# Sequential edits to a nanobody directed at the Prop effector

The target was the Prop effector from Enterobacteriaceae, possibly a single domain of it: MTKRQRKNRKRINRLVEHWPELFNREKPQPLKVEIPDDLIQAIAIRELAFSAGALRAAVASYVQSPRYYRALMAGGARYDLKGQPCGEMTPQEQKEAETRLMVLNDRQKARKPR

The starting binder was a nanobody (VHH), numbered sequentially along the chain: EVQLVESGGGLVQPGGSLRLSCAASGFTFSTYYMSWVRQAPGKGLEWVAVISLRSKIIDYVDSVKGRFTISRDNAKKSLYLQMNSLRAEDTAVYYCARDLFYTPPDFDGDLLVRGQGTLVTVSS

Backbone model:
Amino acid sequence: MTKRQRKNRKRINRLVEHWPELFNREKPQPLKVEIPDDLIQAIAIRELAFSAGALRAAVASYVQSPRYYRALMAGGARYDLKGQPCGEMTPQEQKEAETRLMVLNDRQKARKPR
Amino acid sequence: EVQLVESGGGLVQPGGSLRLSCAASGFTFSTYYMSWVRQAPGKGLEWVAVISLRSKIIDYVDSVKGRFTISRDNAKKSLYLQMNSLRAEDTAVYYCARDLFYTPPDFDGDLLVRGQGTLVTVSS
Repeated sequence: MTKRQRKNRKRINRLVEHWPELFNREKPQPLKVEIPDDLIQAIAIRELAFSAGALRAAVASYVQSPRYYRALMAGGARYDLKGQPCGEMTPQEQKEAETRLMVLNDRQKARKPR
Repeated sequence: EVQLVESGGGLVQPGGSLRLSCAASGFTFSTYYMSWVRQAPGKGLEWVAVISLRSKIIDYVDSVKGRFTISRDNAKKSLYLQMNSLRAEDTAVYYCARDLFYTPPDFDGDLLVRGQGTLVTVSS
């Protein structure tokens, strides 16, 4: 496992630890569009030792992954911190997720010869 | 087609100010967090600032705090960066980026939806 993969795993695990109703490593769900606002508020209310920078990095690791893009491509609801549906994926959002997945896959082929 | 067009860059002396603008089209601007990122000559991309949908959450990289101000006008589909007290190390191409609040310091620039950039040169 690469240094980047270990870092991303740790970042995602922090999200799952604090908000297990929403974040799931194996079966991610589309997140509420304003989820970062809710996360920052929840951190403040619960007085968690979770900096804004660390939060940004953790969420980025979660949403910029092939599993997350595949979840977006599948469509359906978006979910809040309590795991409740709070909106719907649009066809445009699904298409954009497909494009991002293709970019990620193509870039990995270009960077790591086999 | 998603488009982001940056403007307002130029040559300025240390201590000077510039205001960058970004015009967005081809997507629902008000439903995306927006960021400024920059690339200094010979360096990688660096996240600079982020602003939430309704400007409720704003954050900056430490090196620009107190000097730069990000803002947005959702009605005009525009993003702004007011840069004051500019320093030589602020010299870079500045990009307007559509993304969520998750642009980390080591972010993957290929996944950013961004414009072509506007050059800011801070030199005597």

All structures and outcomes below were computed, and none was measured in an experiment.

Step 1. With I57->L, the binder was predicted to grip the target better. In CDR2, isoleucine had rested against target D37 and I40, whereas leucine met target P36, I40 and R56. The pose shifted, and binder S52 and the R54 backbone gained hydrogen bonds to target D37, although binder D106 lost its salt bridge to target R11. Leucine branches farther from the backbone, which may have suited this patch. The variant became the parent sequence.

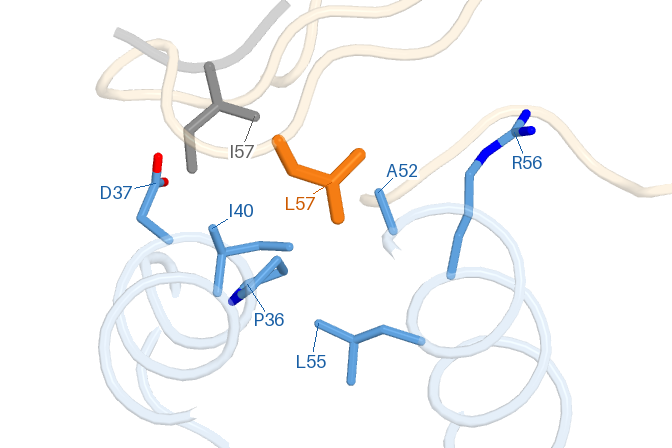
I57->L with target P36, D37, I40, A52, L55 and R56, showing the old side chain in gray, the new one in orange and target residues in blue. The close-ups each come from a single predicted structure, whose polar contacts are dashed; the text follows the consensus of the predictions, so the two can differ.

Step 2. The L100->H + P105->I variant was predicted to associate more readily than the parent sequence. Both CDR3 positions lay at the fringe of the interface. Leucine had only grazed target E96, and histidine grazed E96 and R100, while binder position 105 exchanged a faint contact with target Q64 for one with R11. These contacts did not explain the gain, and neither edit was tested alone. Both were carried forward.

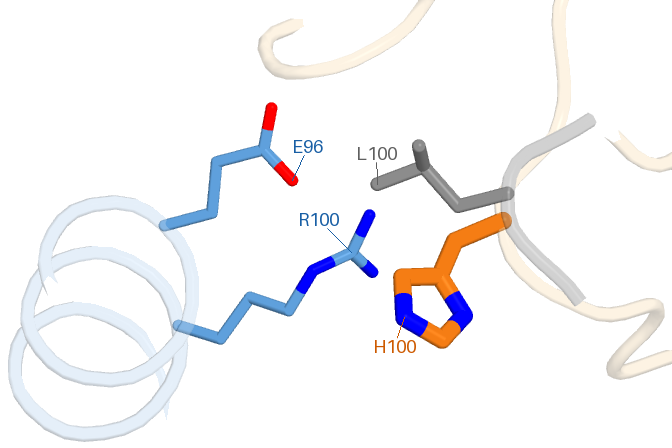
L100->H with target E96 and R100.

Step 3. K56->V + F101->M + L111->Y was flagged for a large predicted loss of affinity. In CDR2, valine still touched target D37 but lacked lysine's backbone hydrogen bond to it and its contact with target I40. In CDR3, F101 had lain against target P36, V59 and V63, whereas methionine met E93 in a shifted pose. Binder Y111 made firmer contacts than leucine had, with target R100 and V103. Leaving the hydrophobic patch may have been costly, but the edits could not be separated, and all were discarded.

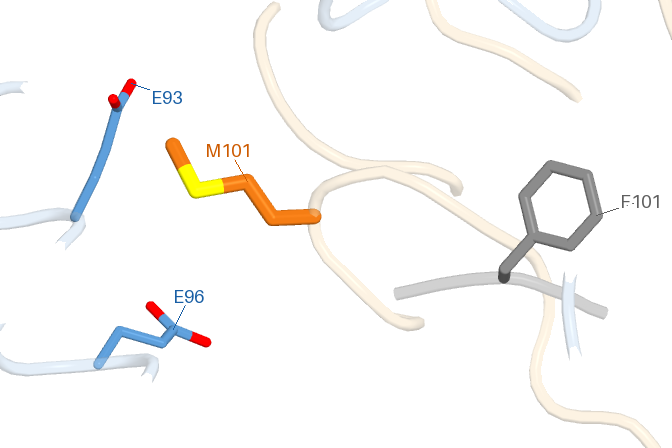
F101->M with target E93 and E96, the old binder superimposed on the new pose.

Step 4. In essence, S55->G pushed predicted binding downward. The backbone of this CDR2 serine had formed a hydrogen bond to target D37, which glycine hardly reached. A new contact between binder Y102 and target A60 did not compensate. Because the lost bond came from the main chain, glycine's flexibility may have loosened the turn that presented it. Serine was retained.

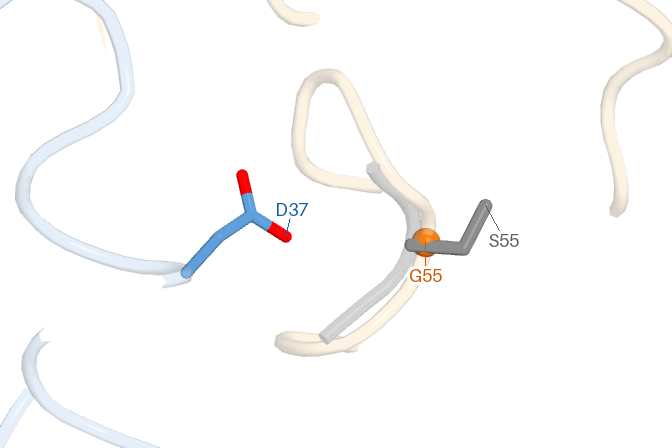
S55->G with target D37.

Step 5. When L57->R + Y102->F was introduced, the prediction was much looser binding. Binder L57 had contacted target P36, I40, A52 and R56; arginine kept I40 and formed a salt bridge with D37. In CDR3, position 102 moved from target R56 to I40. The pose changed, and the hydrogen bonds from binder S52 to target D37 and from binder Y33 to the target V33 backbone disappeared. A charge may have been ill suited to leucine's largely nonpolar site, though neither edit was isolated. Both were dropped.

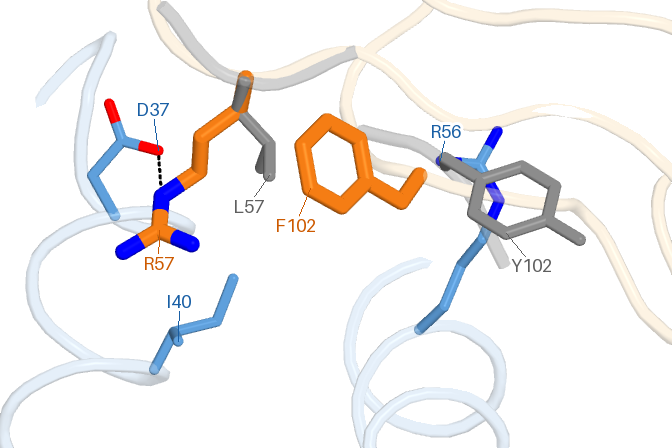
L57->R + Y102->F with target D37, I40 and R56, the old binder superimposed on the new pose.

Step 6. With D59->T, the modelled grip on the target was far worse. The CDR2 aspartate had lain against target R56, whereas threonine found no stable partner. The binder shifted, its S52 lost target D37, and its Y33 transferred a hydrogen bond from the target V33 backbone to D37. A negative charge beside target R56 probably helped to fix the orientation, and D59 was kept.

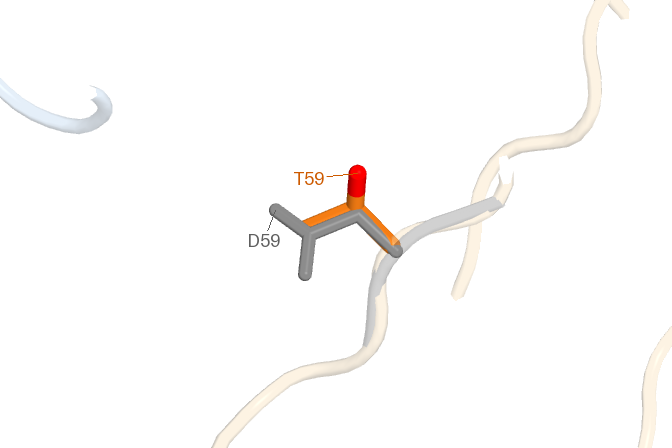
D59->T, the old binder superimposed on the new pose, with no target residue near enough to draw.

Step 7. The I105->E variant was computed to associate more readily than the parent sequence. Isoleucine had only brushed target R11, but glutamate formed salt bridges with both K7 and R11 on the target's basic N-terminal helix. Nearby, binder F101, Y102 and T103 gained contacts with target R56, Q64 and A57, respectively. Charge pairing seemed to have drawn CDR3 onto the surface, and the edit entered the parent sequence.

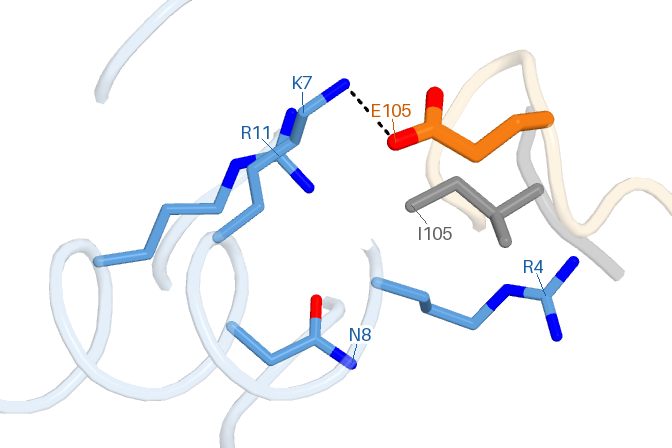
I105->E with target R4, K7, N8 and R11.

Step 8. Y102->W registered as roughly neutral for predicted affinity. Tryptophan reproduced both interactions of the CDR3 tyrosine, a backbone hydrogen bond to target R56 and contact with Q64. Binder R54 gained a hydrogen bond to target Q41, and binder T103 moved from target A57 to A60 and S61, without net benefit. The position appeared to accept either ring, and tyrosine stayed.

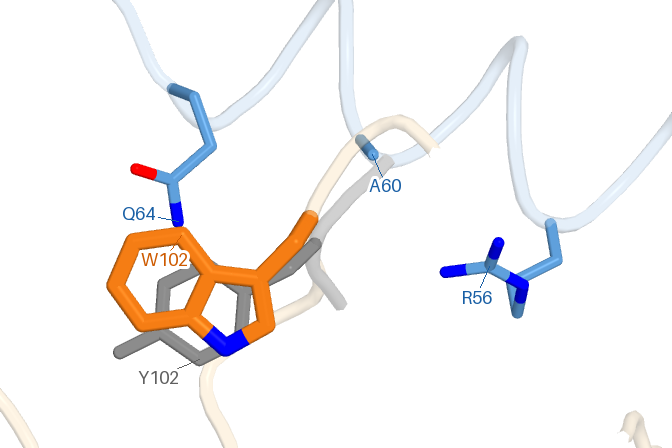
Y102->W with target R56, A60 and Q64.

Step 9. Overall, E105->G lowered computed binding. Glycine made no lasting contact, so the salt bridges to target K7 and R11 were gone. Binder Y102 and T103 also lost the contacts with target Q64 and A57 that had arrived with glutamate. This reversal supported the inference that the acidic side chain anchored CDR3, and E105 was retained.

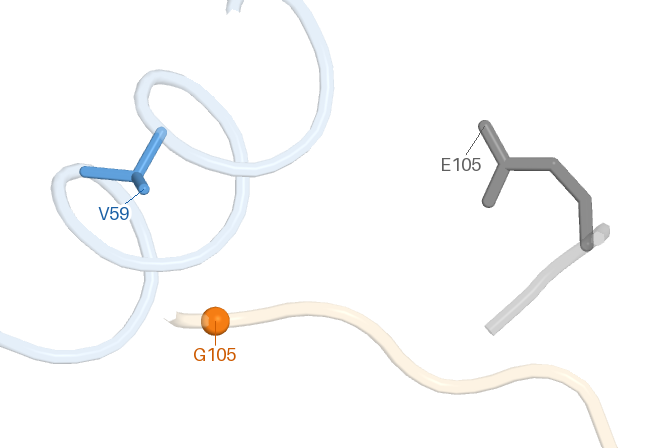
E105->G with target V59, the old binder superimposed on the new pose.

Step 10. Introducing P104->G gave looser predicted binding. Neither residue made much contact, with proline skimming target R56 and glycine skimming Q64. However, the backbone of binder F101 lost a hydrogen bond to target Q64. Proline restricts the main chain, so its contribution may have been to hold CDR3 in shape. The edit was not kept.

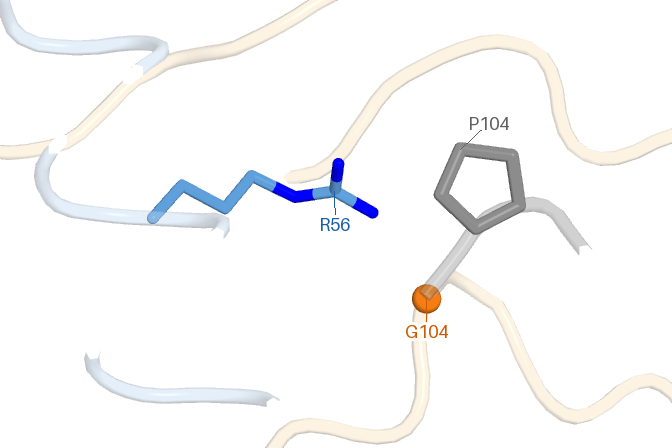
P104->G with target R56, the old binder superimposed on the new pose.

Step 11. With S52->G + K56->R + E105->P, the binder was predicted to hold the target far less well. The hydrogen bonds to target D37 from binder S52 and the position 56 backbone were lost, as were those from the binder L53 and R54 backbones. Proline could not replace glutamate's salt bridges to target K7 and R11, and the pose moved. Disturbing the CDR2 and CDR3 anchors together plausibly explained the size of the loss, though each edit's share was unknown. The parent sequence was unchanged.

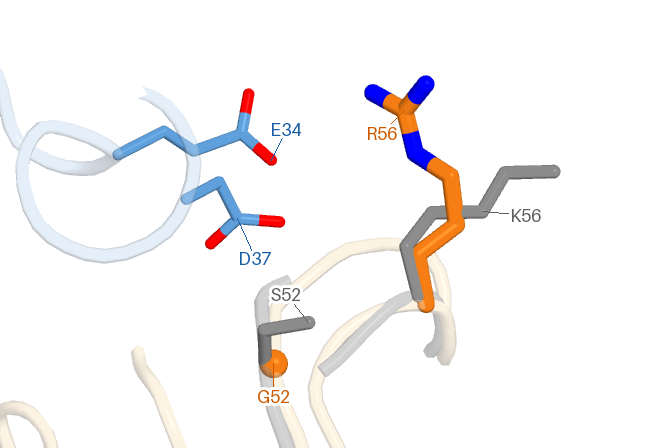
S52->G + K56->R with target E34 and D37, the old binder superimposed on the new pose.

Step 12. The L53->I + L57->I + H100->D variant was expected to associate far less readily than the parent sequence. It could not be placed reliably on the target, so its contacts were unknown. Previously, binder L53 had covered target V33 and E34, binder L57 had occupied the patch around target P36 and I40, and binder H100 had hydrogen-bonded to target R100. Reversing step 1 probably contributed, but the other edits may also have done so. None was carried forward.

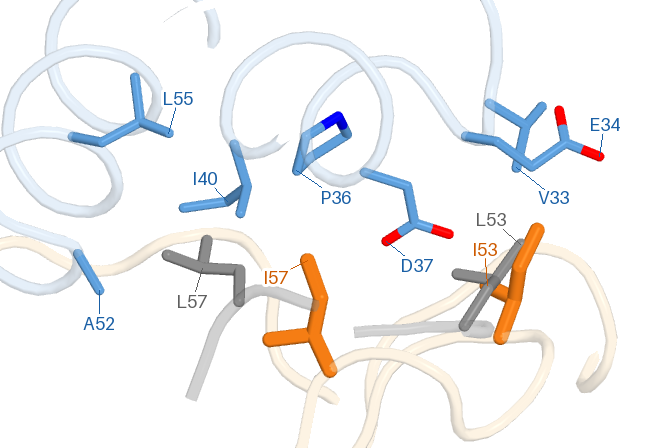
L53->I + L57->I with target V33, E34, P36, D37, I40, A52 and L55.

Step 13. T31->N was marked as making little difference to predicted affinity. Threonine and asparagine at this CDR1 position both made only glancing contact with target V33, consistent with a peripheral site. Binder T103 lost its contact with target A57 at no evident cost. The parent sequence remained as it was.

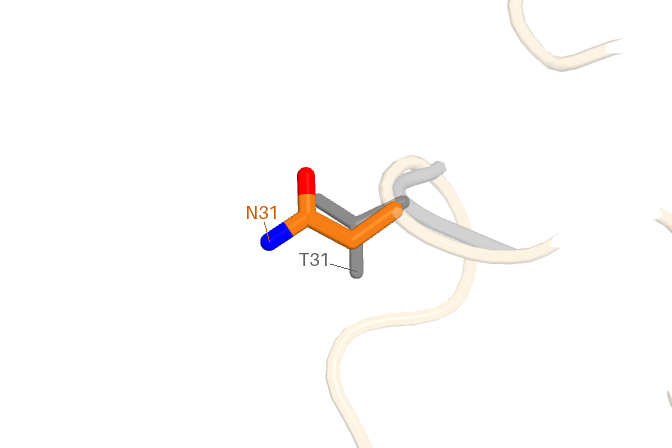
T31->N, with no target residue near enough to draw.

Step 14. Taken together, L57->V + D108->N drove modelled binding sharply downward. The shorter valine touched target D37 and I40, as the original isoleucine had, and gave up P36, A52 and R56. In CDR3, neutral asparagine lost aspartate's salt bridge to target R107. The backbones of binder L53 and R54 also released target D37, and new salt bridges to target E34 and E96 did not make up the deficit. Either edit could have been responsible, and both were discarded.

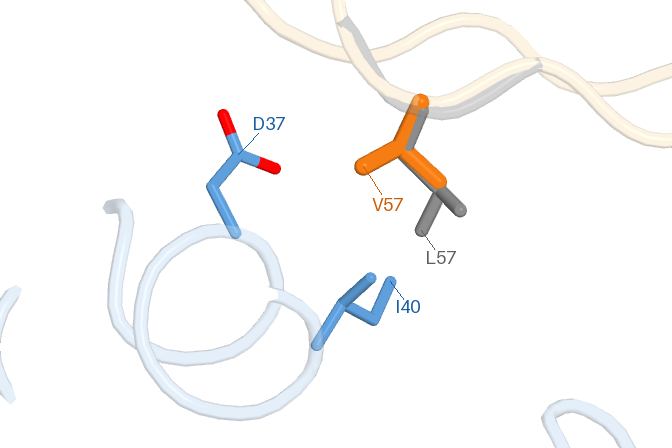
L57->V with target D37 and I40, the old binder superimposed on the new pose.

Step 15. When T31->N + K56->R + H100->P was introduced, tighter binding was predicted. Binder R56 preserved lysine's interactions with target D37 and I40 and also reached Q41. Binder P100 gave up histidine's hydrogen bond to target R100 and formed a backbone hydrogen bond to Q64, while binder T103 settled against target A60 and S61. Binder N31 had no persistent contact and had been neutral alone, so the gain more likely came from one or both of the other edits. All three entered the parent sequence.

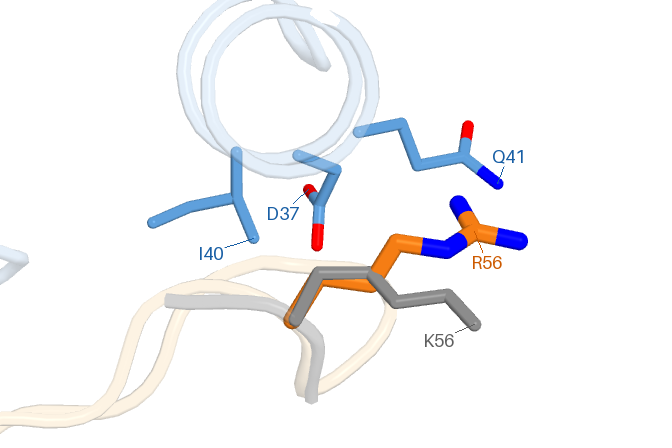
K56->R with target D37, I40 and Q41.

Step 16. With P100->F, the predicted grip on the target weakened. Phenylalanine leaned on target R100 but lacked proline's backbone hydrogen bond to Q64. A salt bridge gained between binder D108 and target R107 did not offset the change. Backbone geometry appeared to matter more here than side-chain bulk, and proline was kept.

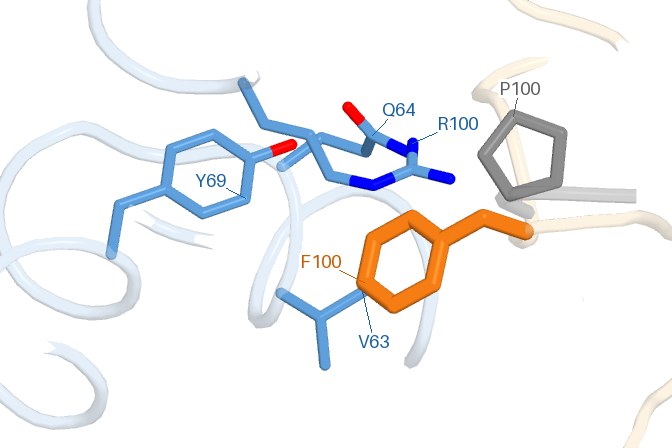
P100->F with target V63, Q64, Y69 and R100.

Step 17. The I58->M + L111->F variant was predicted to associate much less readily than the parent sequence. Binder I58 in CDR2 had only brushed target A52, and binder L111 in CDR3 had lightly touched target V103 and R107. No dependable model of the new complex emerged, and these slight earlier contacts did not explain the loss. Both edits were dropped.

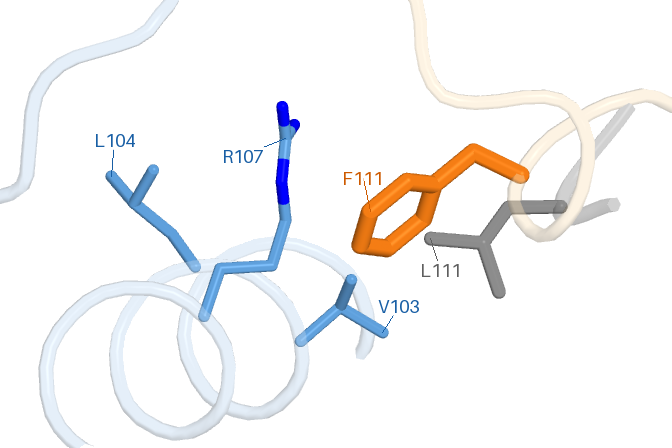
L111->F with target V103, L104 and R107, the variant superimposed on the earlier design's pose.

Step 18. L57->F was flagged for a large drop in computed affinity. Phenylalanine retained leucine's contacts with target P36, I40, L55 and R56 and added A52. Around it, however, binder R56 lost target I40, binder D59 lost its salt bridge to target R56, and the binder D106 backbone lost its hydrogen bond to target R107. The ring may have been too bulky to fit without displacing its neighbours. Leucine was retained.

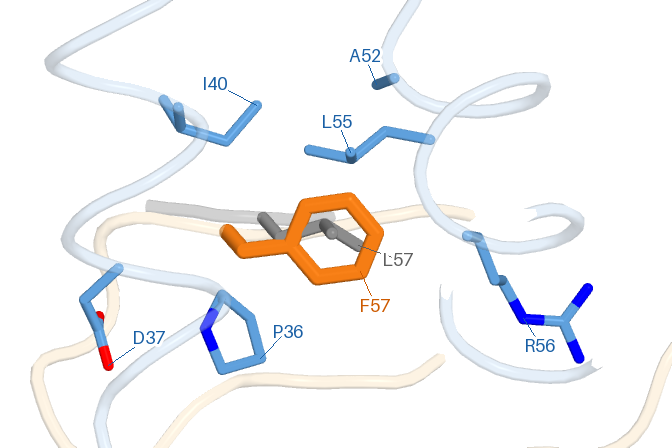
L57->F with target P36, D37, I40, A52, L55 and R56.

Step 19. In short, Y32->K + L53->Y sent predicted binding steeply downward. Binder Y32 in CDR1 had scarcely reached target E96, whereas binder L53 had rested on target V33 and E34 and bonded through its backbone to D37. The variant had no trustworthy placement. A larger residue at position 53 might have disrupted the CDR2 turn, but this could not be separated from the new charge at position 32. Neither edit was kept.

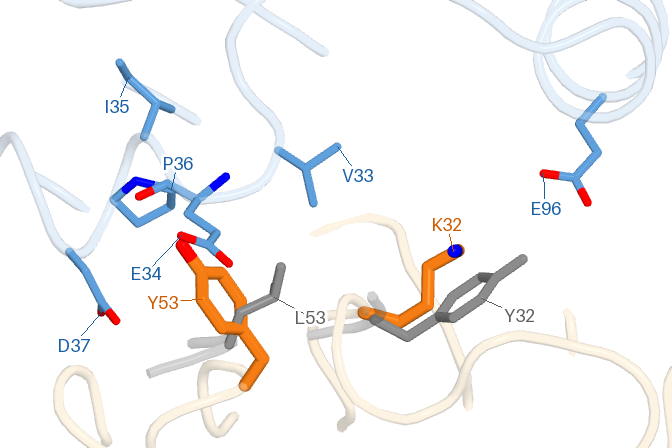
Y32->K + L53->Y with target V33, E34, I35, P36, D37 and E96.

The best design was the one from step 15, which differed from the start by T31->N + K56->R + I57->L + L100->P + P105->E. It was predicted to bind far better than the starting nanobody, and its interface was modelled with confidence.

Its sequence was: EVQLVESGGGLVQPGGSLRLSCAASGFTFSNYYMSWVRQAPGKGLEWVAVISLRSRLIDYVDSVKGRFTISRDNAKKSLYLQMNSLRAEDTAVYYCARDPFYTPEDFDGDLLVRGQGTLVTVSS

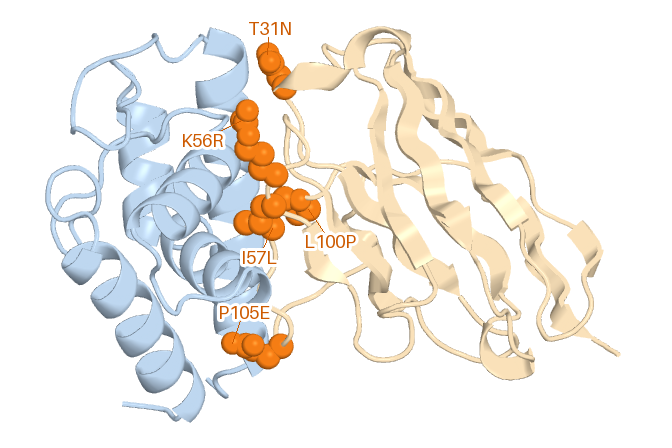
The whole final complex, with the target in pale blue, the binder in pale orange and side chains that differ from the start as orange spheres.

The predictions favored a CDR2 turn that surrounded target D37 with hydrogen bonds, from binder S52 and the backbone of positions 53 to 56. Beside it, they favored leucine at binder position 57, against target P36, I40, L55 and R56, and aspartate at 59, paired with target R56. Binder Y33 and L53 covered the target stretch from V33 to P36, and binder W47 and V50 also lay against target R56. Lysine and arginine both served at binder position 56.

In CDR3, the predictions favored glutamate at 105, facing the target's basic N-terminal helix, and prolines at 100 and 104, probably for loop shape. The best design also placed hydrophobic F101 against target P36, R56, V59 and A60, and acidic D106 between target R4 and R111, although neither residue was tested alone. Binder positions 31 and 102 each tolerated a conservative replacement.

The predictions disfavored glycine at binder positions 55, 104 and 105, threonine in place of the acidic D59, and phenylalanine at 57 or 100. Isoleucine at 57 also fared worse than leucine, while valine and arginine appeared there only in poorly performing combinations. Added contacts, including salt bridges, did not raise predicted affinity when the interactions around target D37 and R56 were disturbed.